A nanobody against an Imm61 family immunity protein

The target is an Imm61 family immunity protein from Microbacteriaceae, possibly a single domain of it: MNAAVTVREALSGLVEFAALGGWQWAEPHGAAFSFMTGDPDDVCTVEDSGYVIRKHERGMVSRPVIRAARLADIEKFLSFRYGNAVRRGRGLPALWLADAPDAELGAEQNGFSASGTPADTRVSWTEPSGRQEVVLTYRSAGEWARYARFSAQEIRDSFLNPAGSPIFIPLSR

The starting nanobody, numbered sequentially like the target, is: EVQLVESGGGLVQAGGSLRLSCVASGIDFYKPTMAWYRQPPGNERDWVATIGPNKIKYADSVKGRFTVSRDNAKNTLYLQMNSLEPEDTATYYCWDDDDDIWGQGTLVTVSS

This is the structural model for those sequences.
Amino acid sequence: MNAAVTVREALSGLVEFAALGGWQWAEPHGAAFSFMTGDPDDVCTVEDSGYVIRKHERGMVSRPVIRAARLADIEKFLSFRYGNAVRRGRGLPALWLADAPDAELGAEQNGFSASGTPADTRVSWTEPSGRQEVVLTYRSAGEWARYARFSAQEIRDSFLNPAGSPIFIPLSR
Amino acid sequence: EVQLVESGGGLVQAGGSLRLSCVASGIDFYKPTMAWYRQPPGNERDWVATIGPNKIKYADSVKGRFTVSRDNAKNTLYLQMNSLEPEDTATYYCWDDDDDIWGQGTLVTVSS
Repeated sequence: MNAAVTVREALSGLVEFAALGGWQWAEPHGAAFSFMTGDPDDVCTVEDSGYVIRKHERGMVSRPVIRAARLADIEKFLSFRYGNAVRRGRGLPALWLADAPDAELGAEQNGFSASGTPADTRVSWTEPSGRQEVVLTYRSAGEWARYARFSAQEIRDSFLNPAGSPIFIPLSR
Repeated sequence: EVQLVESGGGLVQAGGSLRLSCVASGIDFYKPTMAWYRQPPGNERDWVATIGPNKIKYADSVKGRFTVSRDNAKNTLYLQMNSLEPEDTATYYCWDDDDDIWGQGTLVTVSS
């Protein structure tokens, strides 16, 4: 490709989807990008380990809600994260994944491995390109293992579907 | 605003026991997963124990000596620490998975 694709262009489907839920794209100084409601806001920085999202709320900055090496994994995370805000804007009831017994068990059942501590749960899997991982909180790691097999567009489409298919209808194994 | 407040720390002799409490307050509801961590002097914060809706897990260093429990009616998480060793000396923190927040910590000192 003769011209670089901007981060906004690479995330264009997410940018459109997030806006439906009241999350507006911005590029604040010192960050790669943000999605903003005014309070809270999600701010992405690039650090040694890759992309890091932190929530900014009431003048406070959270610990990382996700750390991921690849922008594509950030796109999936945010597509899931904003899904119920989008549903609320459309007058649809919220959708929730059923609770797993624990993040490690749920990850193994879906082809992921989970390790580390609950505050920094490392979820890993293998793709043709090699071993991949993200770092999330315990609950988010359990959710990741259930939706990350889908494309970012499939994740967004599930939230736009009144019944939540395909994410919220378990697939046959 | 959700806050976590630990208490029950203090000085104890090796072999002794302490019970720590962590009270969750604010406008939030029941917290299905919570954990205890500890930070020994001059060291990083280490995971100790996790309590979830269906499962309790412990770090190997505390198994059989520590018991985590909770009283959901009081929004309180407990850590019963028995057979304490000097290596258990640390500031103990509770952590909430839903909001990813920490308490301010309670110091436990175990003397030989």

All structures and binding effects described here are computed, not measured.

The first variant carries D98R in the binder's CDR3, where Asp98 forms a salt bridge with the target's Arg139. Predicted affinity after the edit stands below that of the starting design, which remains the working design. No reliable pose emerges, possibly because a positive side chain now faces an arginine.

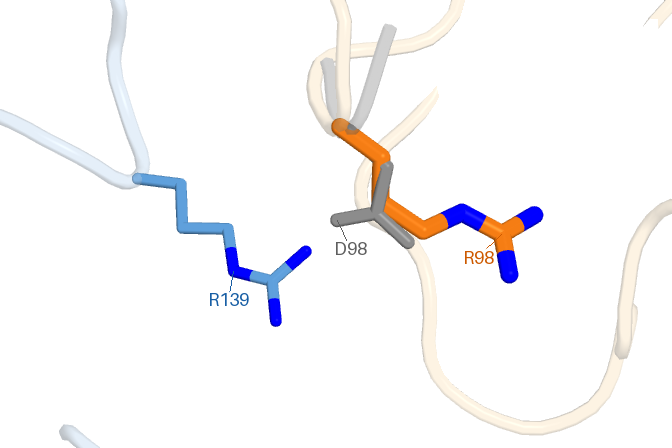
D98R beside the target's Arg139, with the old side chain in gray, the new one in orange and target residues in blue. These views use one predicted model apiece and draw its polar contacts as dashes; the discussion ignores those that don't recur across predictions.

The next variant combines T50A, D98H and D100E. Thr50 in CDR2 rests against the target's Pro118, while in CDR3 Asp98 pairs with its Arg139, and Asp100 pairs with its Arg63 and touches its Thr137. In simulations, this variant binds far less favorably than the working design. Its placement is uncertain, and the loss cannot be assigned to any one edit.

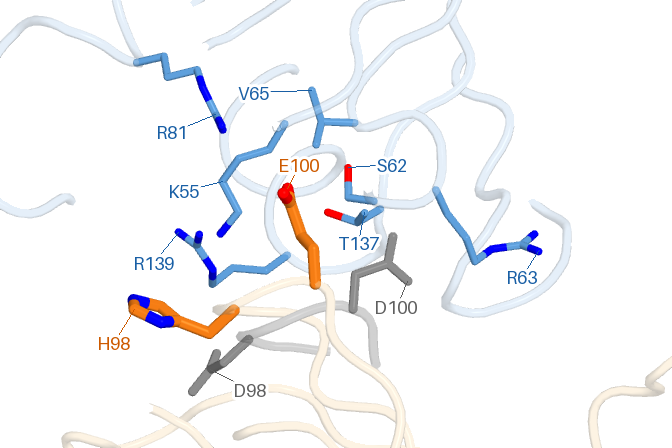
D100E and D98H, with target residues including Arg63, Thr137 and Arg139.

T33L changes a CDR1 threonine that lies against the target's Tyr138. The variant is predicted to bind more strongly, and it becomes the working design. Leu33 keeps the tyrosine contact and also reaches the target's Pro118. A longer, nonpolar side chain probably suits the space between these two rings.

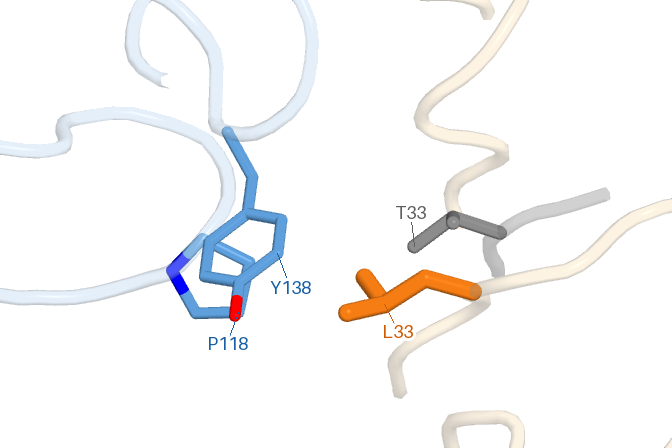
T33L with the target's Pro118 and Tyr138.

L33P puts proline in place of that leucine, with its contacts to Pro118 and Tyr138. With proline present, the binder's hold is expected to loosen greatly, so leucine stays. The complex has no dependable pose. Proline has less reach and restricts the backbone, and either could matter here.

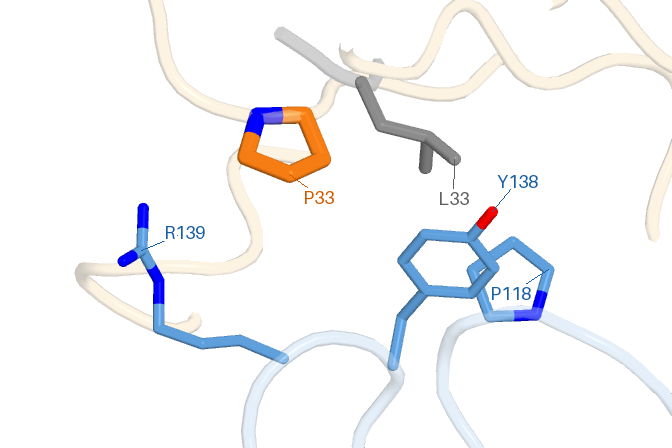
L33P with the target's Pro118, Tyr138 and Arg139.

P32Y, T50P and D98E come together. Pro32 in CDR1 has no lasting target contact, Thr50 touches the target's Pro118, and Asp98 pairs with its Arg139. Computed affinity stands far below that of the working design, and the edits are dropped. No clear binding mode results. Removing one proline and adding another may disturb the backbone, though the edits cannot be separated.

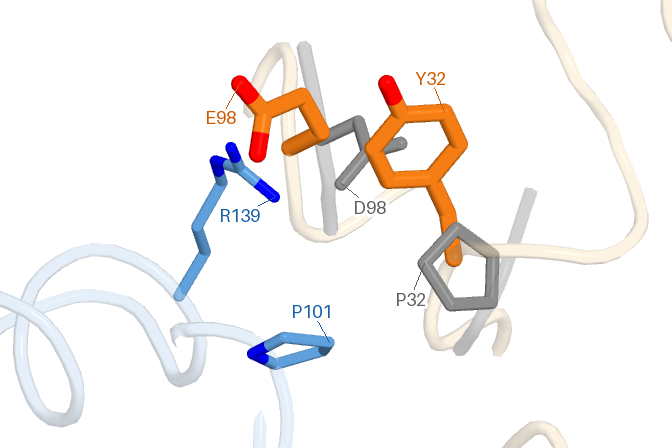
D98E and P32Y laid onto the earlier design's pose, with the target's Pro101 and Arg139.

Another variant joins M34T in CDR1 and G52H in CDR2, both at positions without steady target contact, to D98R at the Arg139 salt bridge. In simulations it binds much less favorably than the working design and is set aside. Its pose is unresolved. D98R is unfavorable alone in the starting design and may contribute, while the share of the other edits is unknown.

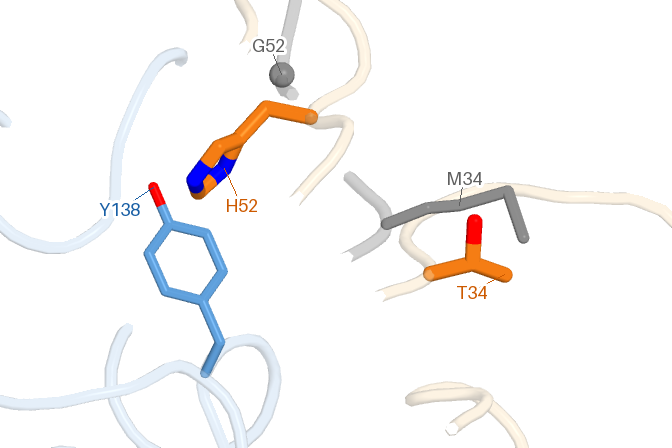
G52H and M34T with the target's Tyr138.

P32W, W95F and D98E alter the noncontacting Pro32, the CDR3 tryptophan that lies against the target's Pro118, Ala119 and Thr137, and the aspartate paired with its Arg139. The modelled variant seems to bind far less strongly than the working design and is not kept. No trustworthy pose is found. Phenylalanine may cover less of the tryptophan's patch, but that edit is not isolated.

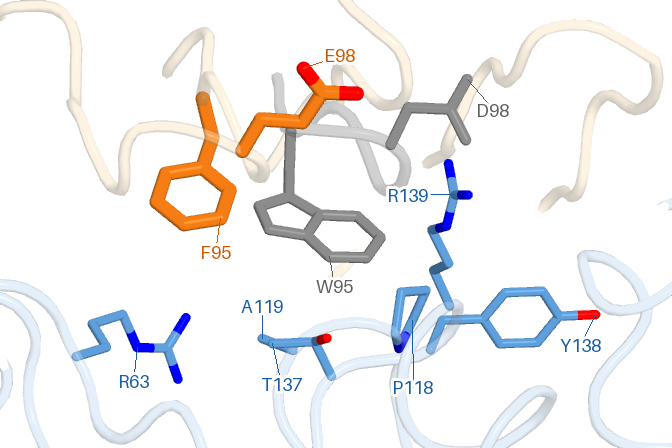
W95F and D98E, with target residues including Pro118, Ala119, Thr137 and Arg139.

G52N, D97E and D100N are made together. Gly52 has no steady contact. Asp97 in CDR3 lies against the target's Tyr138 and Arg139 and hydrogen-bonds to their backbone, while Asp100 pairs with its Arg63 and touches its Thr137. With these edits the hold is predicted to tighten, and all three enter the working design.

Glu97 keeps the backbone bonds and adds a hydrogen bond to Thr137 and a salt bridge with Arg139. Asn100 trades its salt bridge for hydrogen bonds to Arg63 and to the target backbone at Arg63 and Pro64. Asn52 makes no steady contact. These gains seem to outweigh two losses elsewhere: the salt bridge from the binder's Lys55 to the target's Glu104, and the contact of the binder's Trp102 with the target's Ala119.

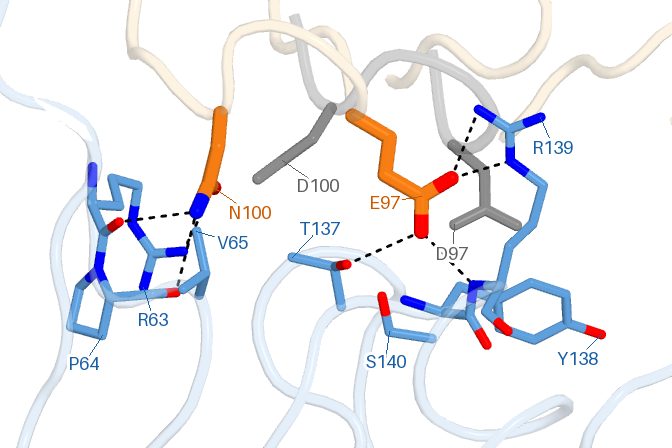
D97E and D100N, with target residues including Arg63, Pro64, Thr137, Tyr138 and Arg139.

L33V, D99N and N100I follow. Leu33 touches the target's Tyr138, Asp99 in CDR3 sits near its like-charged Glu57, and Asn100 bonds to its Arg63 and Pro64. Predicted affinity stands far below that of the working design, which is retained. The pose is uncertain. Isoleucine cannot make asparagine's side-chain hydrogen bonds and valine is shorter than leucine, so any relief of repulsion at position 99 could be masked.

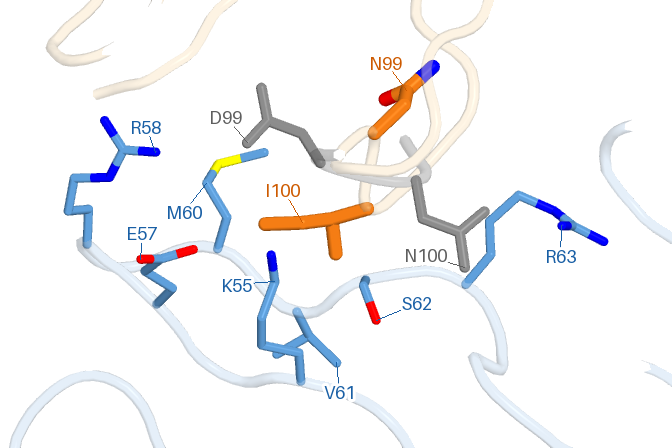
N100I and D99N laid onto the earlier design's pose, with target residues including Glu57, Arg58 and Arg63.

E97D alone restores aspartate where Glu97 engages the target's Thr137, Tyr138 and Arg139. In simulations, the variant binds far less favorably than the working design, so glutamate stays. Asp97 still bonds to the backbone of Tyr138 and Arg139 and keeps the salt bridge, but it loses the hydrogen bond to Thr137 and the close packing against Thr137 and Arg139. A new contact from the binder's Asn100 to Thr137 does not compensate. With the charge unchanged, glutamate's extra methylene probably supplies the needed reach.

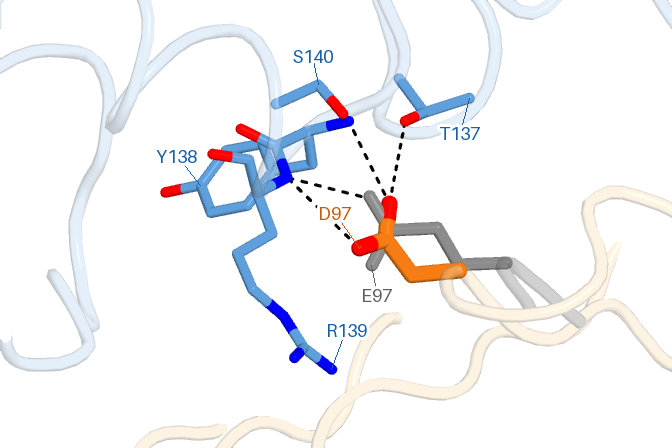
E97D with the target's Thr137, Tyr138, Arg139 and Ser140.

N100D likewise restores the starting residue, replacing the asparagine bonded to the target's Arg63 and Pro64. The variant is predicted to bind much less strongly than the working design and is discarded. No convincing pose remains. Aspartate can pair with Arg63, as in the starting design, but it lacks the amide that can donate a hydrogen bond to a backbone carbonyl, which may matter more in this setting.

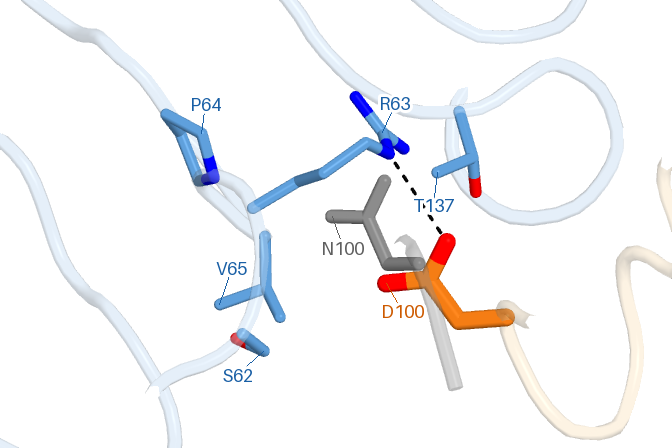
N100D, with target residues including Ser62, Arg63 and Pro64.

K55W, K57N and W95E change two contact regions. The binder's CDR2 residues Lys55 and Lys57 both pair with the target's Asp102, and Lys57 also pairs with its Glu104 and hydrogen-bonds to its Tyr138. Trp95 covers the target's Pro118, Ala119 and Thr137. With these edits the hold is expected to loosen sharply, and none is kept. The binder cannot be placed reliably. Losing two complementary charges and putting an acid on a largely nonpolar patch could both contribute.

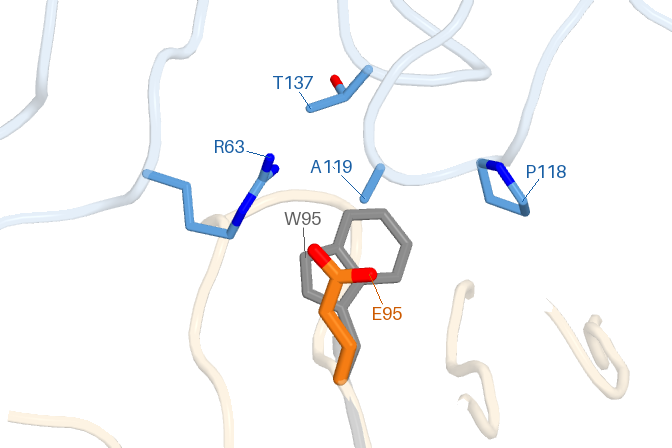
W95E laid onto the earlier design's pose, with the target's Arg63, Pro118, Ala119 and Thr137.

D98V replaces the aspartate that now both pairs with the target's Arg139 and bonds through its own backbone to the target's Lys55. Predicted affinity stands about level with that of the working design, which keeps Asp98. Val98 preserves the backbone bond and loses the salt bridge. That bridge therefore seems dispensable here, and the earlier cost of D98R may owe more to arginine's charge or bulk than to the missing acid.

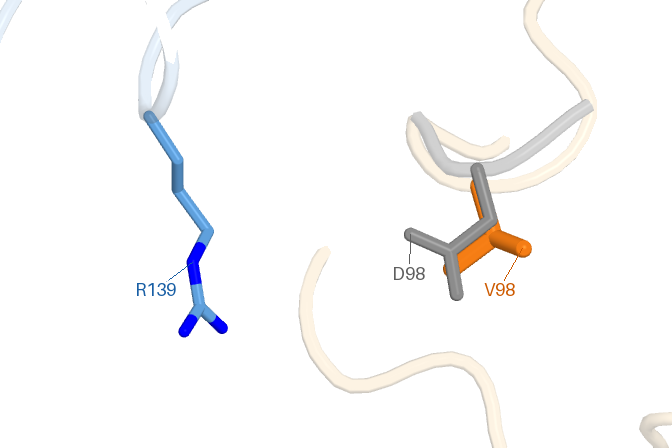
D98V with the target's Arg139.

T50K, E97K and D99N affect the threonine against the target's Pro118, the glutamate bonded to its Thr137, Tyr138 and Arg139, and the aspartate near its Glu57. In simulations, this variant binds far less favorably than the working design and goes no further. No firm pose appears. Reversing the charge beside Arg139 is a plausible cause, though the other edits may share in the loss.

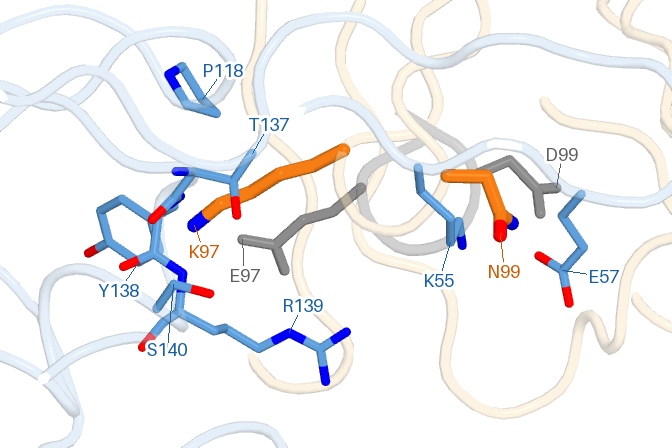
E97K and D99N laid onto the earlier design's pose, with target residues including Glu57, Thr137, Tyr138 and Arg139.

K57W singles out the binder lysine that pairs with the target's Asp102 and Glu104 and bonds to its Tyr138. The modelled variant seems to bind much less strongly than the working design, so lysine stays. Its pose is undetermined. A bulky, neutral ring cannot form the salt bridges and probably fits this acidic patch poorly.

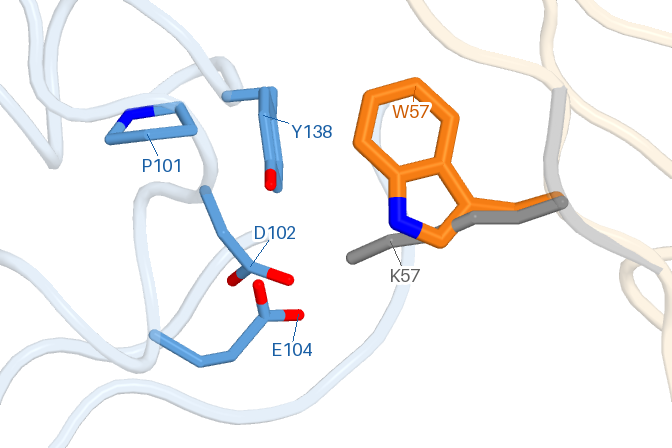
K57W laid onto the earlier design's pose, with the target's Pro101, Asp102, Glu104 and Tyr138.

I101G removes the side chain of the binder's Ile101, which rests against the target's Met60 from CDR3. With glycine present, the hold is predicted to loosen greatly, and isoleucine is retained. No credible pose is obtained. Glycine gives up nonpolar contact and may also make the loop too flexible beside Asn100.

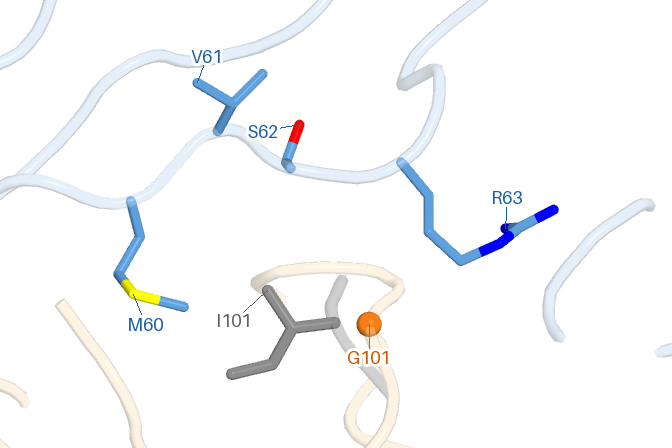
I101G laid onto the earlier design's pose, with the target's Met60, Val61, Ser62 and Arg63.

I56L changes a CDR2 residue with no steady target contact. Predicted affinity stands above that of the working design, and the edit is carried forward. Leu56 makes no steady contact either, but the binder's Asn52 gains hydrogen bonds to the target's Arg139 and the backbone of its Pro101. The effect is probably indirect, through a shift in how CDR2 sits.

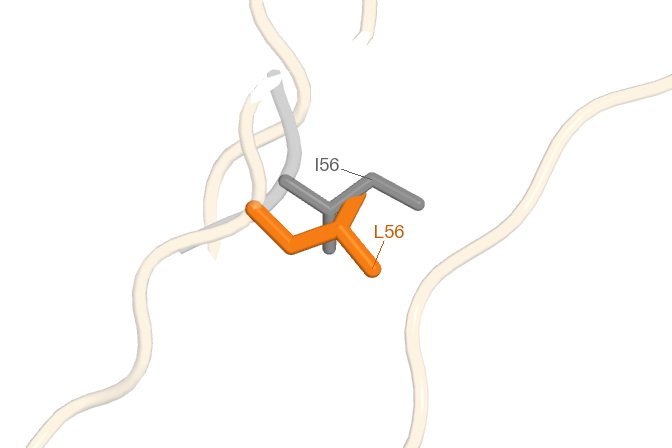
I56L, with no target residue close enough to be drawn.

E97Q exchanges acid for amide at Glu97, which now lies against the target's Thr137 and Arg139 and bonds to Thr137 and the backbone of Tyr138, Arg139 and Ser140. In simulations, the variant binds far less favorably than the working design, so glutamate stays. No reliable pose is found. Glutamine has similar reach, which suggests that charge matters as well as length: a carboxylate is well suited to accepting bonds from the backbone amides at the start of a helix.

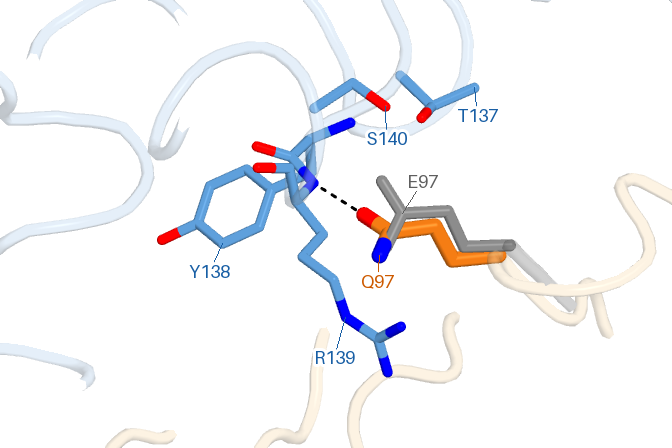
E97Q with the target's Thr137, Tyr138, Arg139 and Ser140.

The best design overall carries T33L, G52N, I56L, D97E and D100N. It is predicted to bind far better than the starting nanobody, with a confidently modelled interface. Its sequence is: EVQLVESGGGLVQAGGSLRLSCVASGIDFYKPLMAWYRQPPGNERDWVATINPNKLKYADSVKGRFTVSRDNAKNTLYLQMNSLEPEDTATYYCWDEDDNIWGQGTLVTVSS

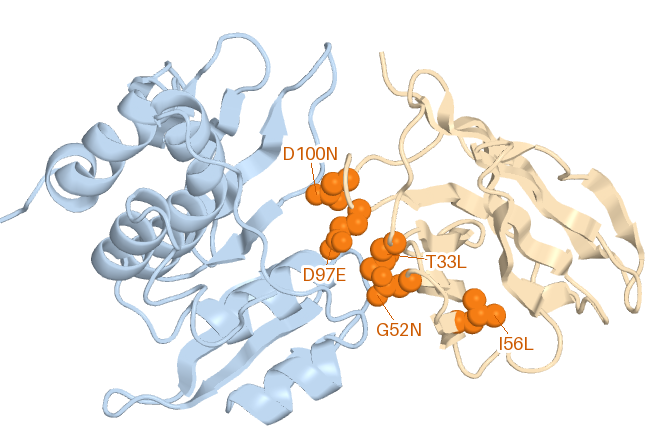
The whole final complex, with the target in pale blue, the binder in pale orange and side chains that differ from the start as orange spheres.

Against this target, the predictions favor glutamate at binder position 97, long enough to reach the target's Thr137 and charged to suit the backbone from Tyr138 to Ser140. They favor asparagine at 100 for hydrogen bonds to the target's Arg63 and Pro64, and lysine at 57 facing its acidic Asp102 and Glu104, with the binder's Lys55 alongside. Leucine suits position 33 against the target's Tyr138, and leucine at 56 appears to help Asn52 reach the target. The binder's Tyr37, Trp47, Thr50 and Trp95 cover the target loop from Thr117 to Ala119, although none is tested alone.

The predictions argue against shortening or neutralizing Glu97, putting aspartate back at 100, and placing proline at 33, tryptophan at 57 or glycine at 101. Position 98 is more tolerant, accepting valine about as well as aspartate, but arginine there is disfavored.